The target is the GntR-type helix-turn-helix domain of MG101, an uncharacterized transcriptional regulator from Mycoplasma genitalium.

Target sequence: AKKNQIIYRYIILKIQSFEWPANTRIFSERQLEIRFNSSRSQIRSVLATLLNKNIIRYTKNTPGYFVCKD

Starting antibody Fv, with VH and VL each numbered sequentially: VH: EVQLVESGGGLVKPGGSLRLSCAASGFDPSAELMHWVRQTPEKRLEWVATILVGINFTYFPDSVKGRFTISRDNAKNSLYLQMNSLRAEDTAVYYCARESEDEESLTPYGMGVWGQGTTVTVSS VL: DIVMTQTPLSLSVTPGQPASISCKSSQRIVSLNGIEFLNWYLQKPGQSPQLLIYYASNRFSGVPDRFSGSGSGTDFTLKISRVEAEDVGVYYCMQQGKGRPTFGGGTKVEIK

The two are predicted to dock like this:
Amino acid sequence: AKKNQIIYRYIILKIQSFEWPANTRIFSERQLEIRFNSSRSQIRSVLATLLNKNIIRYTKNTPGYFVCKD
Amino acid sequence: EVQLVESGGGLVKPGGSLRLSCAASGFDPSAELMHWVRQTPEKRLEWVATILVGINFTYFPDSVKGRFTISRDNAKNSLYLQMNSLRAEDTAVYYCARESEDEESLTPYGMGVWGQGTTVTVSS
Amino acid sequence: DIVMTQTPLSLSVTPGQPASISCKSSQRIVSLNGIEFLNWYLQKPGQSPQLLIYYASNRFSGVPDRFSGSGSGTDFTLKISRVEAEDVGVYYCMQQGKGRPTFGGGTKVEIK
Repeated sequence: AKKNQIIYRYIILKIQSFEWPANTRIFSERQLEIRFNSSRSQIRSVLATLLNKNIIRYTKNTPGYFVCKD
Repeated sequence: EVQLVESGGGLVKPGGSLRLSCAASGFDPSAELMHWVRQTPEKRLEWVATILVGINFTYFPDSVKGRFTISRDNAKNSLYLQMNSLRAEDTAVYYCARESEDEESLTPYGMGVWGQGTTVTVSS
Repeated sequence: DIVMTQTPLSLSVTPGQPASISCKSSQRIVSLNGIEFLNWYLQKPGQSPQLLIYYASNRFSGVPDRFSGSGSGTDFTLKISRVEAEDVGVYYCMQQGKGRPTFGGGTKVEIK
């Protein structure tokens, strides 16, 4: 509950502040799990929300989650 | 009712230190996005710090990075801005503010709650 | 950092007349939601800033409907349809859409 909100806000802040610029890779699922001591399902829920909002995207060619272009 | 009250401002010489307080009431700051904003004598507004309280995440502009840090006292529901190696250009009224968010998306949209400010003067 | 340029620097308005304030950004400020994260704040004399408009055009809670915001891309406008004495103060635009948050230099509104 609160952990998902904190993870979401963390990712938003990193992107909004340009610490994670457009078209760059964000932390992996595993890195996020470790950083927040969080379950895979919690991380995937947050990432799904970000994907649905087109804030991030997933790529197969360079596997991972990337910040969307403006 | 939601309130923010800053304190701890004063006169300090260059190179000195000062600790500002931001006391919160009427809400639990643990998951909130909080900011420090300062207003120079020329009335320019400058962003100084962002903190996500629940995980001790802080973000500072280069002008203050390494000199300013944030700490908290959960028992007093307060945030502290520790300012070291102060310079004349740090002279300003310092405000703390809480980010407001859209209820549905939880996306931040602006600083809806501000304190009254505390004045810091850095002068020889 | 994104530079926010406000015009005019000051504005003297007869009560009941409209006022218009321009804010231009040095680059597009489209936020993570695809919306311009452009805010307007009013600082009345002796007070701290208060939020008026967020996401370029949405009025914050309690803000009268005589205030309206518009614009997109790099050009944004705050309009007051009929200026009242309580509207006196300094208006600041602010972006939070890209990089470090940055404010415009302010526009002082006075009653003539």

Every structure and change in binding here is a prediction, not a measurement.

## Candidate 1: CDR-H2 and CDR-L3

When we put arginine in place of VH Phe57 and leucine in place of VL Gly99, contact with the target should weaken. Neither this candidate nor the starting design docks convincingly, so contacts can't tell us why. The starting design remains the current lead.

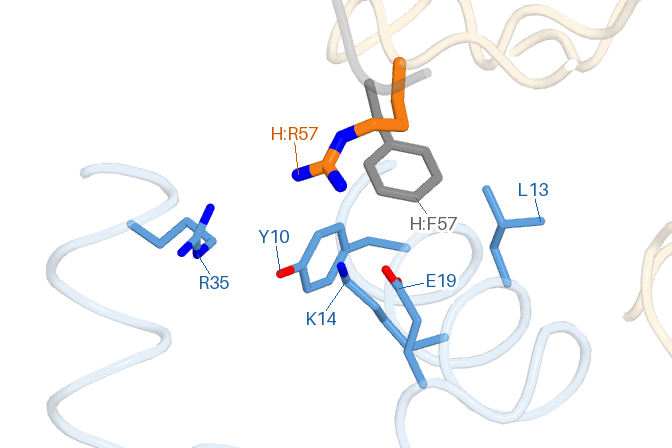
Arginine (orange) in place of VH Phe57 (gray), near target Tyr10, Leu13 and Lys14 (blue). These views use one predicted model apiece and draw its polar contacts as dashes; the description keeps to bonds found in a majority of the models.

## Candidate 2: CDR-H3 and CDR-L3

I'd call aspartate in place of VH Glu101, with asparagine in place of VL Lys98, a predicted winner. A credible binding pose emerges: VH Asp101 forms a salt bridge with target Arg9, while VL Asn98 grazes target Gln16 and Ser17. We can't apportion credit from this pair alone, and both mutations go forward.

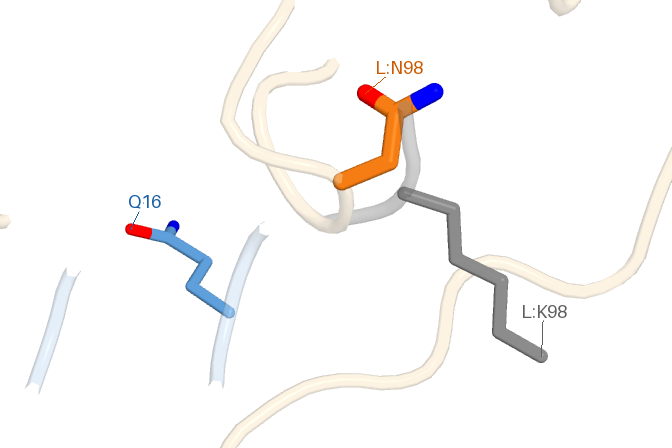
Asparagine in place of VL Lys98 near target Gln16, with the old binder superposed on the new pose.

## Candidate 3: CDR-H3

Glutamate in place of VH Asp101 is roughly neutral for predicted binding. Either acid reaches target Arg9, and contacts gained by VL accompany losses in CDR-H2. Since this reversal costs so little, the previous gain probably comes from VL Asn98, perhaps by removing a positive charge facing a basic target. We keep aspartate.

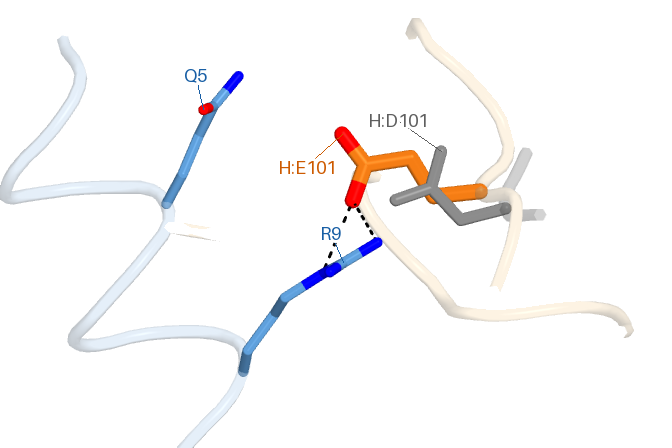
Glutamate in place of VH Asp101, near target Gln5 and Arg9.

## Candidate 4: CDR-H2 and CDR-H3

We make two mutations: tryptophan in place of VH Leu52 and serine in place of VH Asp101. Predicted binding declines, and the pose becomes unreliable. Tryptophan may crowd the spot where leucine rests against target Arg9 and Tyr10, and serine cannot supply the salt bridge to Arg9. Either could be responsible.

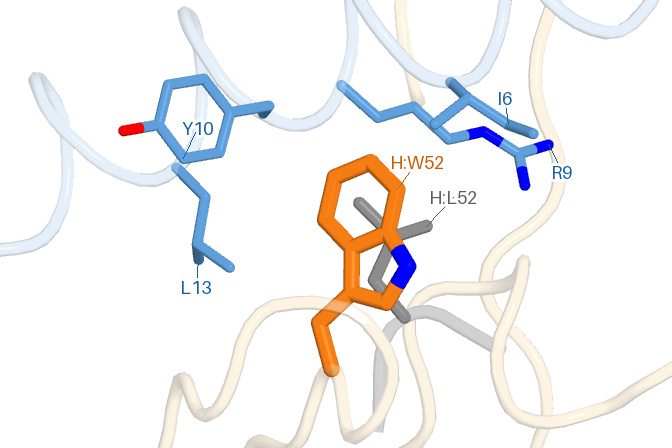
Tryptophan in place of VH Leu52, near target Ile6, Arg9, Tyr10 and Leu13.

## Candidate 5: CDR-H2 and CDR-L3

With methionine in place of VH Leu52 and tyrosine in place of VL Gln96, the antibody should associate about as readily as the current lead. Methionine, flexible and nonpolar, still lies against target Arg9 and Tyr10. VL position 96 hydrogen-bonds to target Gln16 through its backbone, which may explain its tolerance. Neither mutation is kept.

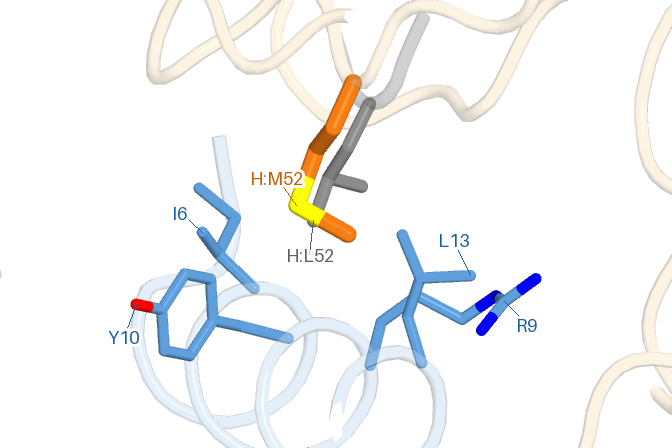
Methionine in place of VH Leu52, near target Ile6, Arg9, Tyr10 and Leu13.

## Candidate 6: CDR-H2 and CDR-H3

When we put arginine in place of VH Phe57 and threonine in place of VH Ser105, binding should weaken sharply. In the current lead, that phenylalanine covers target Tyr10, Leu13 and Lys14, while the serine meets target Tyr8 and Lys53. This candidate has no dependable pose. I suspect the positive charge on a greasy patch, though the pair doesn't isolate it.

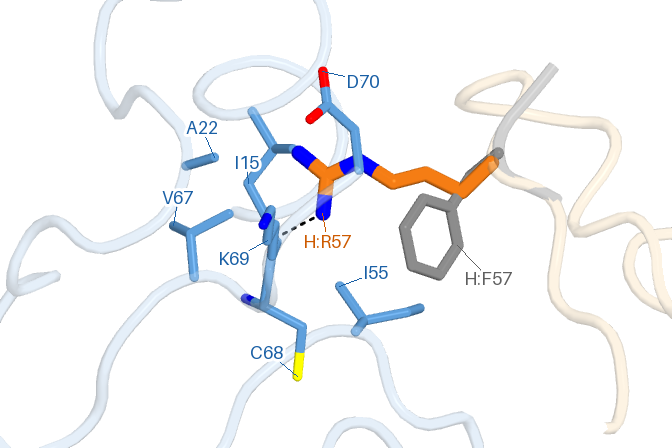
Arginine in place of VH Phe57 near target Ile15, Ile55 and Asp70, with the old binder superposed on the new pose.

## Candidate 7: CDR-H1

I'd call glutamate in place of VH Ala31 neutral for predicted binding. The longer side chain keeps touching target Ile6 and reaches Lys2, but the backbone hydrogen bond to target Arg9 disappears. Next door, VH Glu32 gains a salt bridge with target Lys2. These trades seem to cancel, and alanine stays.

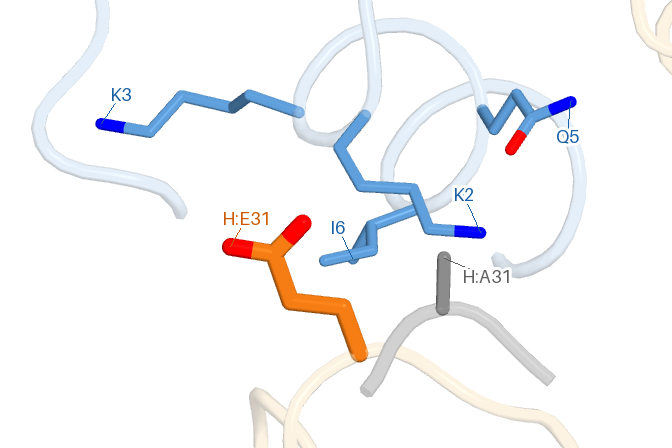
Glutamate in place of VH Ala31, near target Lys2, Lys3, Gln5 and Ile6.

## Candidate 8: CDR-L3

Leucine in place of VL Gly97, together with histidine in place of VL Asn98, is strongly unfavorable for predicted binding. Both original residues only skim target Gln16, yet replacing them leaves the docking uncertain. The loop may lack room for the added bulk, but those faint contacts don't settle it.

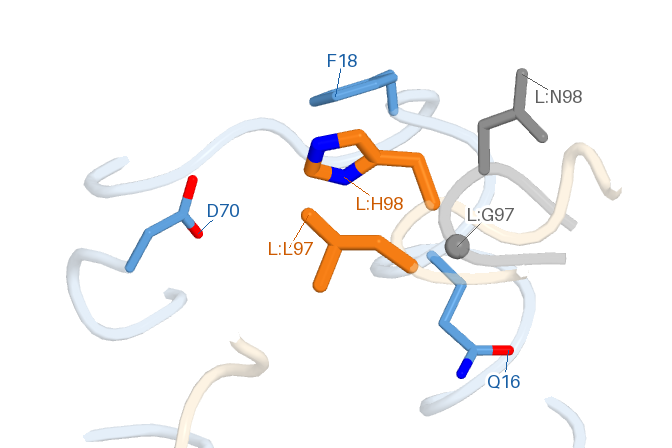
Leucine in place of VL Gly97 and histidine in place of VL Asn98, near target Gln16, Phe18 and Asp70.

## Candidate 9: CDR-H3

We change two residues: threonine in place of VH Ser105 and leucine in place of VH Thr107. The computed outcome is an improvement. VH Thr105 preserves the backbone hydrogen bond to target Tyr8, though it loses contact with Lys53. VH Leu107 settles against target Ile12, where threonine merely brushed Tyr8. That hydrophobic contact is a plausible cause, though untested alone. Both mutations join the current lead.

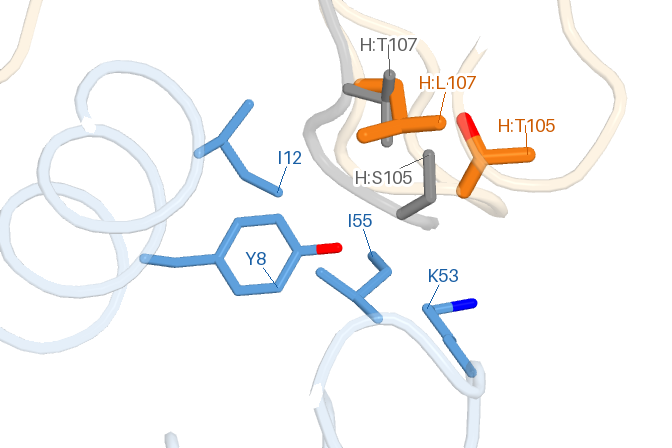
Threonine in place of VH Ser105 and leucine in place of VH Thr107, near target Tyr8, Ile12, Lys53 and Ile55.

## Candidate 10: CDR-H1 and CDR-H2

With methionine in place of both VH Ala31 and VH Leu52, the antibody should associate less readily than the current lead. Both positions keep their contacts, and VH Met31 adds target Gln5 while VH Met52 adds target Ile6. The contacts don't explain the decline: touching more needn't mean fitting better.

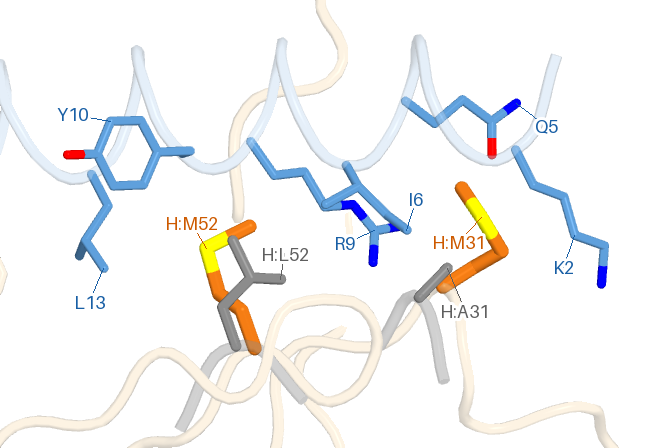
Methionine in place of VH Ala31 and VH Leu52, near target Gln5, Ile6, Arg9 and Tyr10.

## Candidate 11: CDR-L1

When we put isoleucine in place of VL Leu32, binding should strengthen. The residue itself gives up packing against target Ile12 and Ile55 for glancing contact with Ile15, Gln16 and Asp70. Elsewhere, VH Leu52 reaches target Ile6 and the VL Gln96 backbone hydrogen-bonds to target Gln16, so the benefit may come from the antibody reseating. This becomes the current lead.

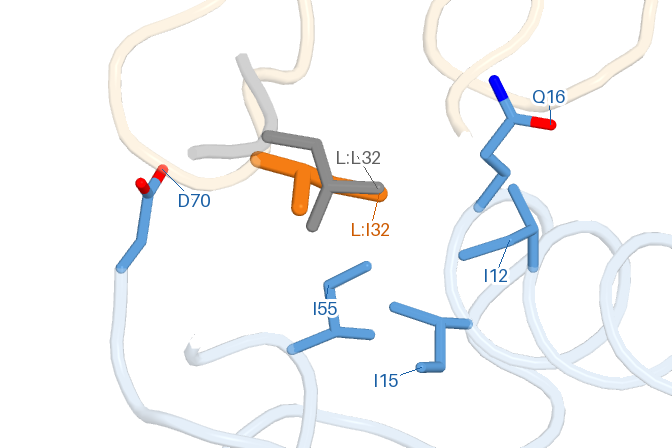
Isoleucine in place of VL Leu32, near target Ile12, Ile15, Gln16, Ile55 and Asp70.

## Candidate 12: CDR-L1

I'd call lysine in place of VL Ile32 a predicted loser, by a wide margin. It turns a light touch on target Asp70 into a salt bridge, but VH Leu107 leaves target Ile12 and VH Glu104 loses its backbone hydrogen bond to target Lys53. The new ion pair apparently can't repay the disruption.

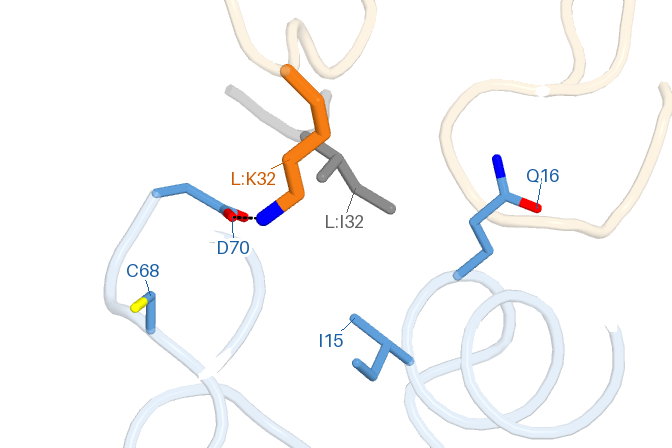
Lysine in place of VL Ile32, near target Ile15, Gln16, Cys68 and Asp70.

## Candidate 13: CDR-H3

Glutamine in place of VH Glu99 is slightly favorable for predicted binding. Glutamate hardly reaches target Arg9, and glutamine makes no lasting target contact, so contacts offer no explanation. Perhaps a neutral amide is easier to accommodate at the base of this loop. We carry it forward.

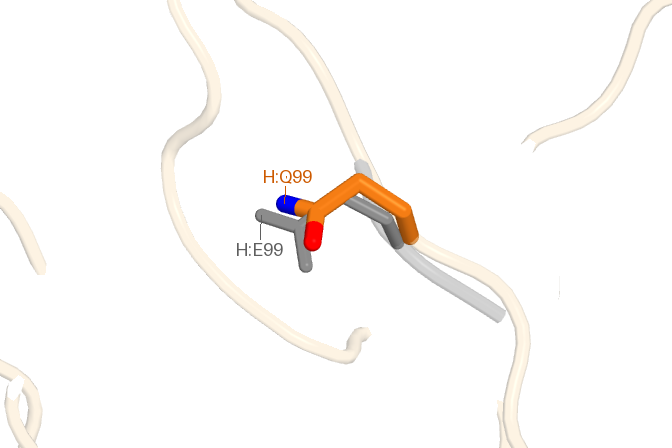
Glutamine in place of VH Glu99, with no target residue close enough to show.

## Candidate 14: CDR-L3

We make one mutation: threonine in place of VL Gly97. The modelled outcome is a slight decline. Threonine, like glycine, only grazes target Gln16, while across the interface VH Asp28 loses its salt bridge with target Lys2. A small shift in pose may outweigh the contacts gained elsewhere, and glycine stays.

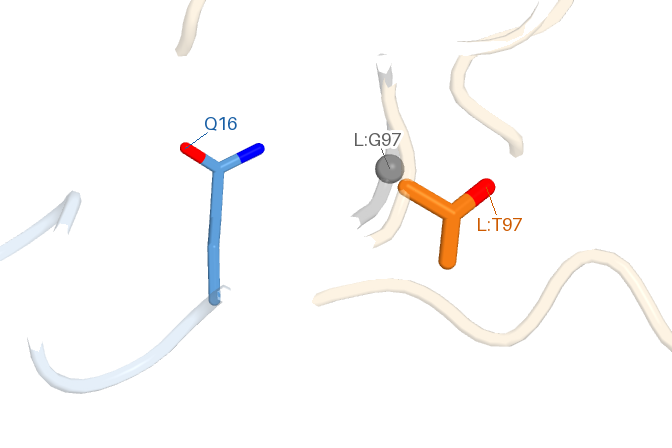
Threonine in place of VL Gly97, near target Gln16.

## Candidate 15: CDR-H2

With tyrosine in place of VH Phe57, the antibody should associate about as readily as the current lead. The ring still covers target Tyr10 and Leu13, exchanging contact with Lys14 for a hydrogen bond to Glu19. Aromatic packing seems to matter more than the hydroxyl, and we keep phenylalanine.

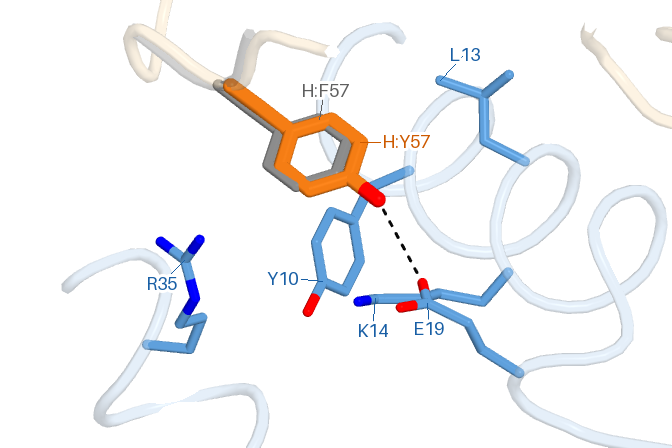
Tyrosine in place of VH Phe57, near target Tyr10, Leu13, Lys14 and Glu19.

## What the predictions favor

The best design is candidate 13, predicted to bind far better than the start, with moderate confidence in its interface. It carries VH Gln99, Asp101, Thr105 and Leu107, plus VL Ile32 and Asn98.

Final sequence: VH: EVQLVESGGGLVKPGGSLRLSCAASGFDPSAELMHWVRQTPEKRLEWVATILVGINFTYFPDSVKGRFTISRDNAKNSLYLQMNSLRAEDTAVYYCARQSDDEETLLPYGMGVWGQGTTVTVSS VL: DIVMTQTPLSLSVTPGQPASISCKSSQRIVSINGIEFLNWYLQKPGQSPQLLIYYASNRFSGVPDRFSGSGSGTDFTLKISRVEAEDVGVYYCMQQGNGRPTFGGGTKVEIK

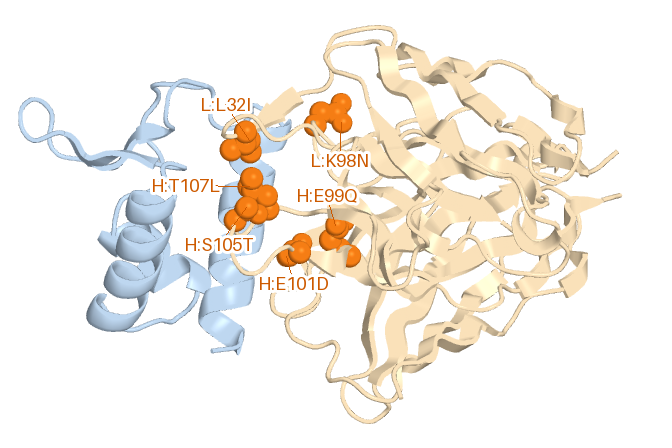
The final complex, with the target pale blue, the binder pale orange and the side chains changed from the start as orange spheres.

In the model, VH carries most of the interface. Its acids meet the target's positive charges: VH Asp28 pairs with Lys2, and VH Glu32 and Asp101 with Arg9. VH Leu52, Ile55 and Phe57 cover the target patch around Ile6, Tyr10 and Leu13, while VH Leu106 and Leu107 cover target Tyr8, Ile12 and Ile55. VL Val30 and Asn33 add contacts with target Phe18 and Lys53.

In VH, then, the predictions favor either acid at 101, an aromatic ring at 57, leucine at 52 and 107 and, slightly, glutamine at 99. In VL, they favor isoleucine at 32, glycine at 97 and asparagine over lysine at 98.

They argue against lysine at VL 32, despite its salt bridge, and against enlarging VL Gly97. Arginine at VH 57, tryptophan at VH 52, serine at VH 101 and methionine at VH 31 also look risky, though each appears only alongside another mutation.